Q: The target is a DUF1643 domain-containing protein from Rhodanobacter: MDRSAVLSPCGRYRYLLRRQLQQEGALTCLFIMLNPSTADAEVDDQTIRKCMKFAKAWGYDWLHVVNLFAWRATSPEDMKAAGSPIGQYNLSRIMDAVSAADLVVCAWGKDGSYLNQATQVRQSLVGTHVHYLQLNKDGSPKHPLYVKDNTRPTLWVTP

The starting binder is an antibody Fv, numbered sequentially along each chain: VH: EVKLVESGGGLVKPGGSLKLSCAASGFTFSRYIMSWVRQSPEKRLEWVAEVLTDGESKYYPDTVTGRFTISRDNAKNILYLEMSSLRSEDTAMYYCTRGKIIGPPGVVFDYWGQGTLVTVSA VL: DILLTQSPASLSASVGETVTITCRASENIYKFLAWYQQKQGKSPQLLVYNANNLAEGVPSRFSGSGSDTQFSLKINTLQPEDFGTYYCQHYLTDVPTFGGGTKLEIK

Backbone model:
């Protein structure tokens, strides 16, 4: 099973993570989350394992992950403390991943409002059918770890 | 090449139970979402059960919730539908169907078995 | 649940004619609509998905169109094998529903 990640040369940013879920097939499930934690080409964290479980159960052959902020941090607070948490090429990486995906799931949580990044990315996704698992009260899409395993994606109807 | 063969249908009285089976071949069964779709004598089609690839997440419409249980055996390539508390309106041809994922995670049914008839009558 | 209403309920046509059948959704389903063909005594077969994409092996005389709440299936130059019943189905949500069907009979 193929495993890869696109990191910056300094290792502080992760722009893309890929996991092959099936021996054959090209159906791709993309998650857009807040920021990467510890997962890389060789290592899965709890969040990535949950995303893999969702995508595999839904019948997808690949998991791709991109983030609103490419800066690697174990907490949103540490990510917000970074000077440049988005990453220079992050938007182009998001848009490339979206165009290659068969399902797009947004799951960045309420901290996606930091630097207005959720709004900026959402505006770039106009015309693309995107989904969420569950919405927080403020309308932000919940992080996958806070969602029950049997949750199904719902089309996110734009205003 | 893709084959879905249903069995287990028959005549049952109201309140009775049946267990349907669907033997699958010609494809990697464990990669696909599987469903049951029924067709009434009036020729109306209704989805009645779906199970995700891992066999754990299962979904039903309100018309059958609590009475029907879908399950799958990925080692044997068999889909099941256990039906209980059967009613006359459950009389239908029951089709085993394979789900094709097209865009959002919603499912179209790209292969159908020949069906097995369930008749619920006093 | 999303209601799909097909019209007409039945239709008679001759070989060589062009026919159009319609499917109306009770709410916006975007392009997430499929069409099935059921020949007499057989199970349904997928014809069209995403409103206008032909399934593998489906002849080009079939075409789907529409979006949101109004959809059509057009059959150009009817052949003898095209008679049967046609159903639409949405897959926008985890509760897919079917239209009531359109029976296409030979005139």
């Amino acid at each position: 099973m193929d495993r890869s990640a696109v990191l910056s040369p300094c290792g502080r940013y992760r722009y893309l993570l890929r996991r092959q879920l099936q021996q054959e097939g090209a159906l791709t499930c993309l998650f857009i989350m807040l920021n990467p934690s510890t997962a890389d080409a060789e290592v899965d964290d709890q969040t990535i394992r949950k995303c893999m479980k969702f995508a595999k159960a839904w019948g997808y052959d690949w998991l791709h992950v991109v983030n609103l902020f490419a800066w690697r941090a174990t907490s949103p607070e540490d990510m917000k403390a970074a000077g440049s948490p988005i990453g220079q090429y992050n938007l182009s990486r998001i848009m490339d991943a979206v165009s290659a995906a068969d399902l797009v799931v947004c799951a960045w949580g309420k901290d996606g409002s930091y630097l207005n990044q959720a709004t900026q990315v959402r505006q770039s996704l106009v015309g693309t059918h995107v989904h969420y698992l569950q919405l927080n009260k403020d309308g932000s899409p919940k992080h996958p770890l806070y969602v029950k395993d049997n949750t199904r994606p719902t089309l996110w109807v734009t205003p | 090449e893709v084959k879905l063969v249903e069995s287990g249908g028959g005549l049952v009285k109201p309140g009775g139970s049946l267990k349907l089976s669907c033997a699958a071949s010609g494809f990697t069964f464990s990669r696909y979402i599987m469903s049951w779709v029924r067709q009434s004598p009036e020729k109306r089609l209704e989805w009645v059960a779906e199970v995700l690839t891992d066999g754990e997440s299962k979904y039903y419409p309100d018309t059958v919730t609590g009475r029907f249980t879908i399950s799958r055996d990925n080692a044997k390539n068999i889909l099941y539908l256990e039906m209980s508390s059967l009613r006359s309106e459950d009389t239908a041809m029951y089709y085993c169907t394979r789900g094709k994922i097209i865009g959002p995670p919603g499912v179209v049914f790209d292969y159908w078995g020949q069906g097995t008839l369930v008749t619920v009558s006093a | 649940d999303i209601l799909l209403t097909q019209s007409p309920a039945s239709l008679s046509a001759s070989v060589g004619e062009t026919v159009t059948i319609t499917c109306r959704a009770s709410e916006n389903i975007y392009k997430f609509l499929a069409w099935y063909q059921q020949k007499q005594g057989k199970s349904p077969q997928l014809l069209v998905y995403n409103a206008n994409n032909l399934a593998e092996g489906v002849p080009s005389r079939f075409s789907g169109s529409g979006s949101d709440t109004q959809f059509s299936l057009k059959i150009n130059t009817l052949q003898p094998e095209d008679f049967g019943t046609y159903y639409c189905q949405h897959y926008l949500t985890d509760v897919p529903t079917f239209g009531g069907g359109t029976k296409l009979e030979i005139k």

Where do they meet?

A: Mostly on target loops, plus helical K56, A57 and W58. Heavy-chain R31 and E50 form salt bridges with target D61 and R152 respectively, while light-chain residues cover target H129 and L155. All structures and binding effects here are computed, not measured.

Q: What do heavy-chain L52D and P105W with light-chain L92F do in the first trial?

A: They score far below the starting design. Originally, heavy-chain L52 touches target A57, heavy-chain P105 meets target R152 and P153, and light-chain L92 rests on target L155. The variant cannot be placed reliably, so whether added charge or bulk is responsible is unclear.

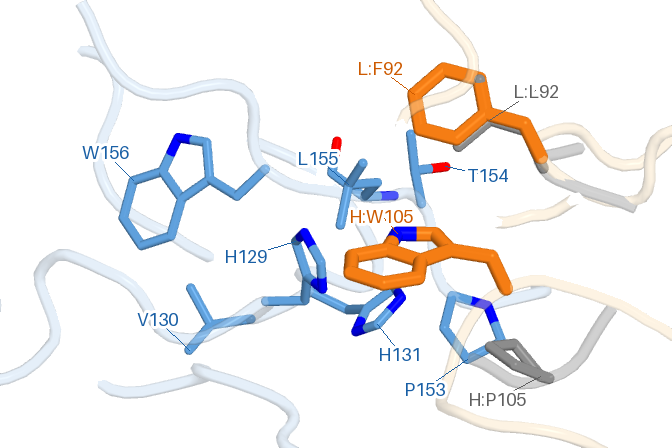
Heavy-chain P105W and light-chain L92F are overlaid on the earlier pose near target P153 and L155, with old side chains gray, new ones orange and target residues blue. Throughout, dashed lines are the polar contacts of just the one model drawn; the text follows the consensus of the predictions, so the two can differ.

Q: And heavy-chain T53L, in CDR-H2?

A: It is predicted to impair binding severely. Threonine hydrogen-bonds to the backbone of target K56 and A57, whereas leucine yields no trustworthy pose. A small hydroxyl-bearing side chain probably suits this helix end.

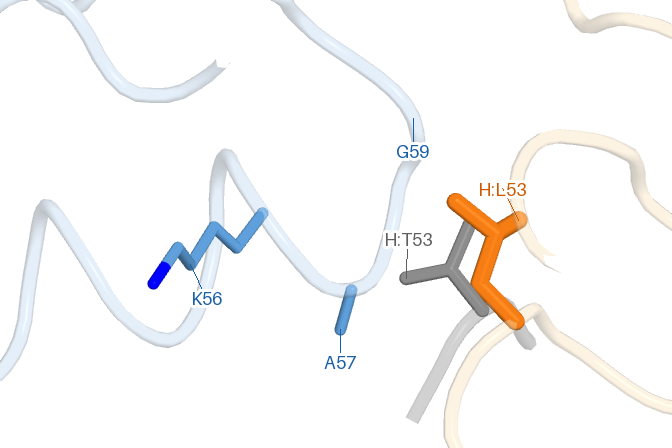
Heavy-chain T53L is shown beside target K56, A57 and G59.

Q: What about heavy-chain P104N, in CDR-H3?

A: It scores about level, so the start remains the incumbent, the best design so far. Proline grazes target H131, and asparagine also brushes target D102 and L103. Two hydrogen bonds appear elsewhere without evident benefit.

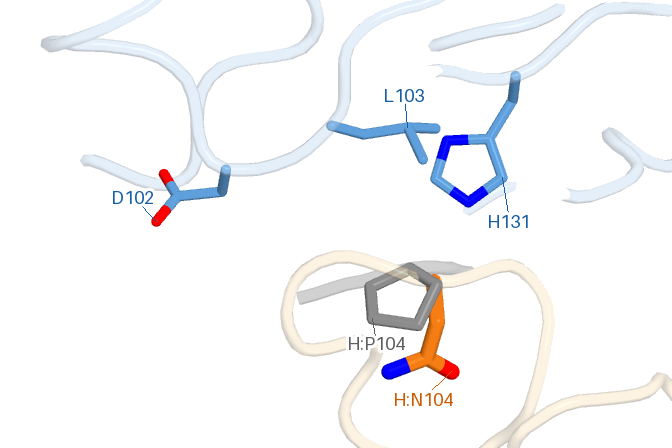
Heavy-chain P104N is shown with target D102, L103 and H131.

Q: And heavy-chain P104G?

A: This variant is far more likely to bind, by the model, and becomes the incumbent. Like proline, glycine only skims the target, here at Y60, L103 and H131, while heavy-chain L52 gains packing against target R152. Contacts hardly explain so large a gain; glycine's flexibility may let the loop settle better.

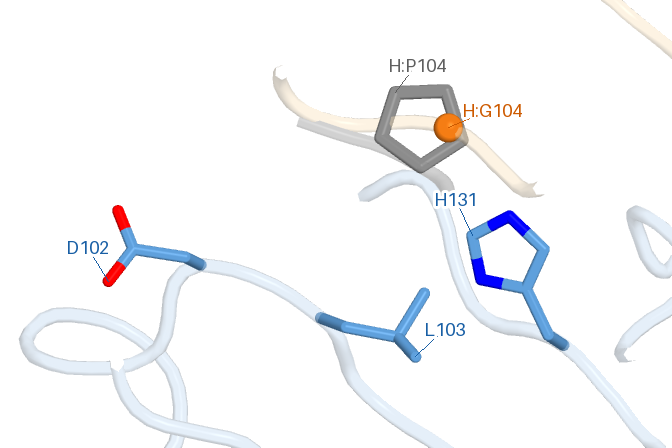
Heavy-chain P104G appears beside target D102, L103 and H131.

Q: How does heavy-chain G55S, in CDR-H2, fare?

A: It scores below the incumbent. Neither residue keeps a target contact, though elsewhere heavy-chain P105 trades target P153 for H131. The cause is unclear, but the loop may favor glycine's backbone freedom.

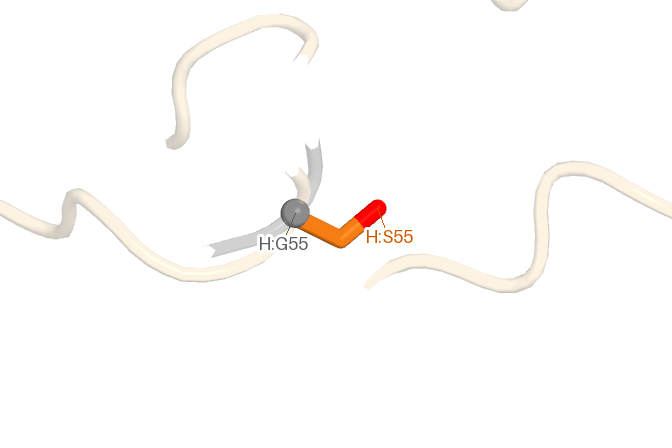
Heavy-chain G55S is shown with no target residue close enough to draw.

Q: What does heavy-chain I101V, in CDR-H3, do?

A: Predicted binding is essentially unchanged, and the incumbent stays. Both side chains lie against target Y60, so isoleucine's extra carbon seems dispensable.

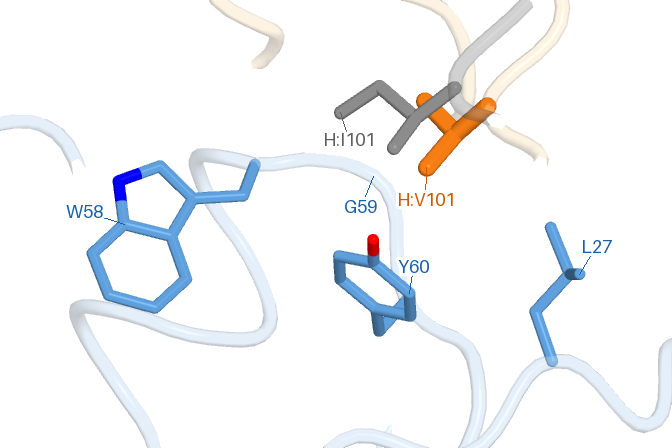
Heavy-chain I101V is shown among target L27, W58, G59 and Y60.

Q: And its neighbor, heavy-chain I102V?

A: That scores about the same and is not kept. Neither side chain engages the target steadily.

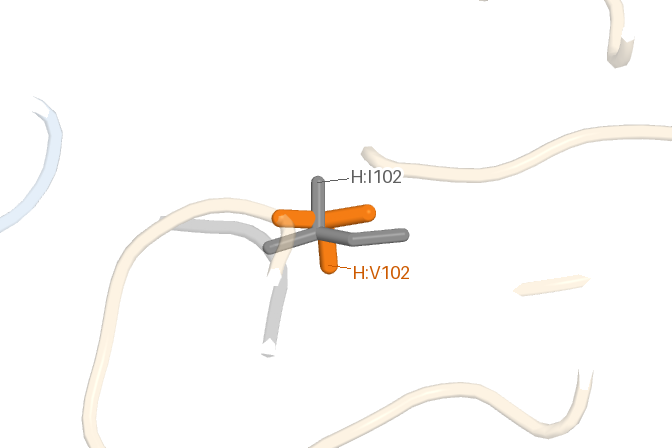
Heavy-chain I102V appears with no target residue in drawing range.

Q: What if heavy-chain T53L and I101V come with light-chain L92P?

A: The combination is predicted to destabilize the complex greatly. Heavy-chain L53 keeps the backbone-to-backbone bond with target A57 but loses threonine's side-chain hydrogen bonds. Heavy-chain V101 still meets target Y60, while light-chain P92 gives up target L155. Heavy-chain T53L, damaging alone, probably contributes; the proline's share is unknown.

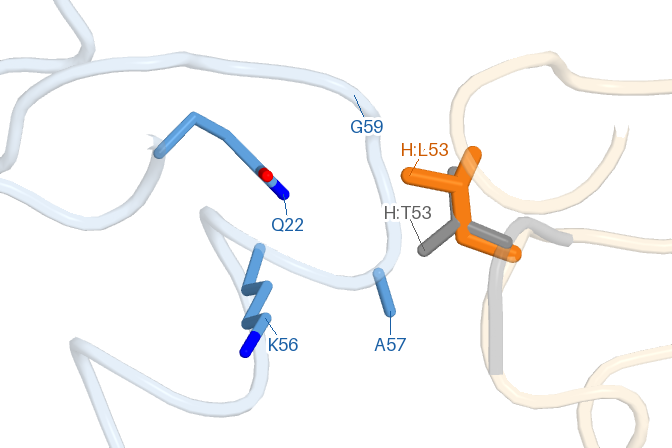
Heavy-chain T53L is shown near target Q22, K56, A57 and G59.

Q: How about heavy-chain E50I, Y59P and G103L?

A: They score far below the incumbent. Beforehand, heavy-chain E50 pairs with target R152, heavy-chain Y59 lies against that arginine and hydrogen-bonds to target N150's backbone, and heavy-chain G103 grazes target D102 and H131. No dependable pose emerges afterward. Removing two of the arginine's partners is a plausible cause, but no replacement is isolated.

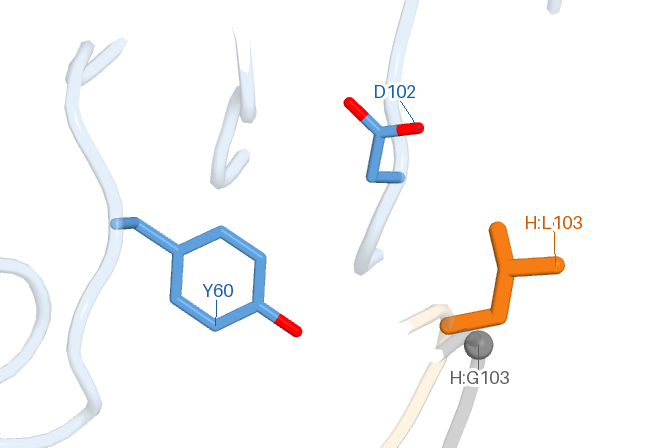
Heavy-chain G103L is shown with target Y60 and D102.

Q: And heavy-chain L52W, G104S and P105Q?

A: By the model, this variant is less likely to bind. Tryptophan exchanges leucine's contact with target A57 for W58 and N150, serine remains peripheral, and glutamine adds a hydrogen bond to target T154. However, the pose shifts: heavy-chain R31 loses its salt bridge with target D61, and heavy-chain I33 leaves target W58. Those losses may outweigh the additions.

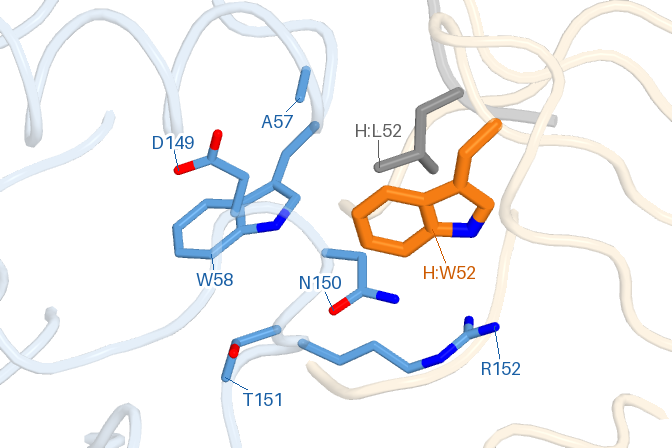
Heavy-chain L52W is shown near target A57, W58, N150 and R152.

Q: What comes of heavy-chain T53Y and Y59E with light-chain Y30V?

A: They are predicted to impair binding sharply. The original heavy-chain pair hydrogen-bonds to the target backbone, and light-chain Y30 covers target H129 and L155. The variant's placement is too uncertain to read new contacts, though tyrosine may be too large for threonine's niche.

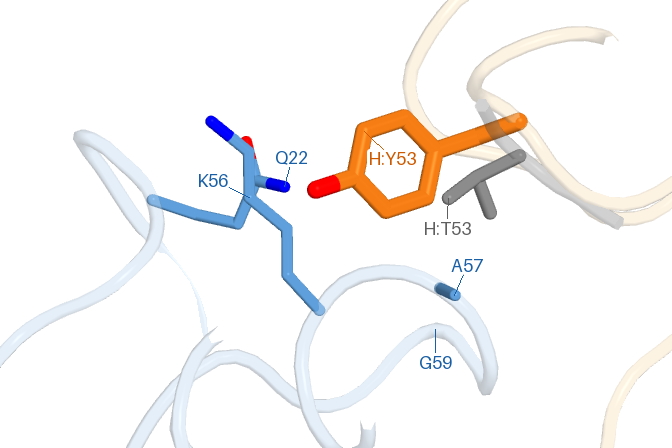
Heavy-chain T53Y is overlaid on the earlier pose beside target K56, A57 and G59.

Q: What about heavy-chain I102V and G106L with light-chain V95P?

A: This trial is predicted to improve binding, and all three replacements join the incumbent. Where heavy-chain G106 only brushes target R152, leucine packs against it, while the other two positions still lack steady contacts. Heavy-chain S57 and Y59 gain packing on target N150, although heavy-chain L52 and P105 lose contacts with target R152. Leucine may help by covering the arginine's aliphatic stem, but it is not tested alone.

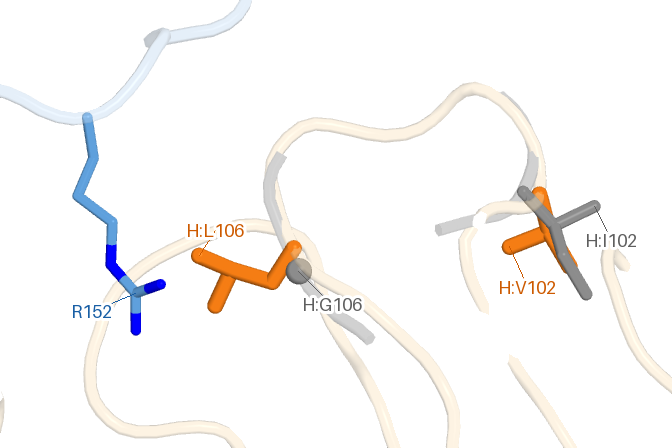
Heavy-chain G106L and I102V are shown with target R152.

Q: And heavy-chain Y59D and I101T with light-chain F32K?

A: The result is much less likely to bind, by the model. Aspartate loses tyrosine's hold on target N150 and R152, threonine retains target L27 and Y60 but not G59, and lysine merely grazes target H129 where phenylalanine covers it and target L155. The salt bridge from light-chain D94 to target R152 also disappears. Losing two aromatic surfaces may explain much of the drop.

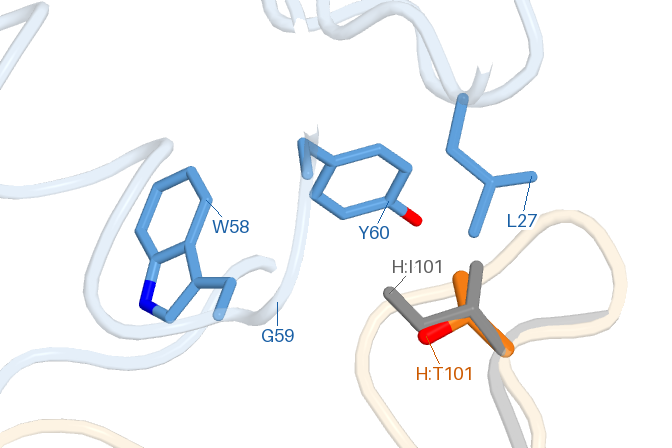
Heavy-chain I101T is shown among target L27, W58, G59 and Y60.

Q: What does heavy-chain D54L, in CDR-H2, do?

A: It scores on a par with the incumbent and is not kept. Aspartate just reaches target A57, whereas leucine rests against target K53, K56 and A57, and heavy-chain E56 gains a salt bridge with target K53. More contacts need not mean better predicted binding.

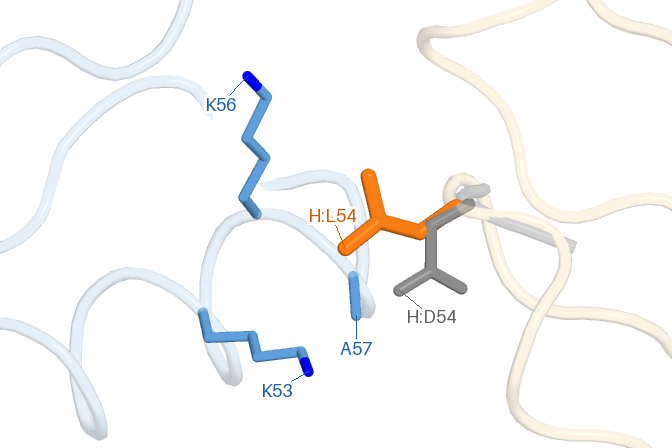
Heavy-chain D54L is shown beside target K53, K56 and A57.

Q: Which design is best overall?

A: The one carrying heavy-chain I102V, P104G and G106L with light-chain V95P. It scores far above the start, with a confidently modelled interface: VH: EVKLVESGGGLVKPGGSLKLSCAASGFTFSRYIMSWVRQSPEKRLEWVAEVLTDGESKYYPDTVTGRFTISRDNAKNILYLEMSSLRSEDTAMYYCTRGKIVGGPLVVFDYWGQGTLVTVSA VL: DILLTQSPASLSASVGETVTITCRASENIYKFLAWYQQKQGKSPQLLVYNANNLAEGVPSRFSGSGSDTQFSLKINTLQPEDFGTYYCQHYLTDPPTFGGGTKLEIK

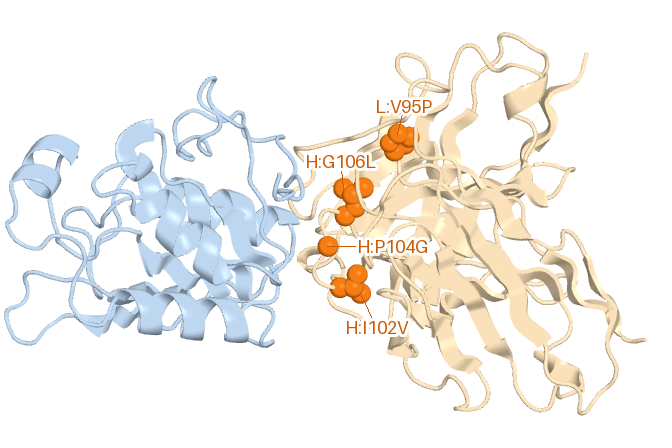
The whole final complex shows the target in pale blue, the binder in pale orange and side chains differing from the start as orange spheres.

Q: So what does this target want from a binder?

A: The predictions favor a small hydrogen-bonding side chain, heavy-chain T53, at the target's helix end. They favor surrounding target R152 with acids, heavy-chain E50 and light-chain D94, and with packing from heavy-chain Y59 and L106. Heavy-chain R31 supplies a positive charge for target D61, and isoleucine or valine at heavy-chain 101 suits target Y60. Aromatic and nonpolar light-chain Y30, F32 and L92 cover the target's H129 and L155 patch. Glycine is preferred at heavy-chain 55 and 104, despite little contact.

They disfavor leucine at heavy-chain 53 and, on evidence from combined replacements only, removing the interface aromatics or giving up established salt bridges for new contacts.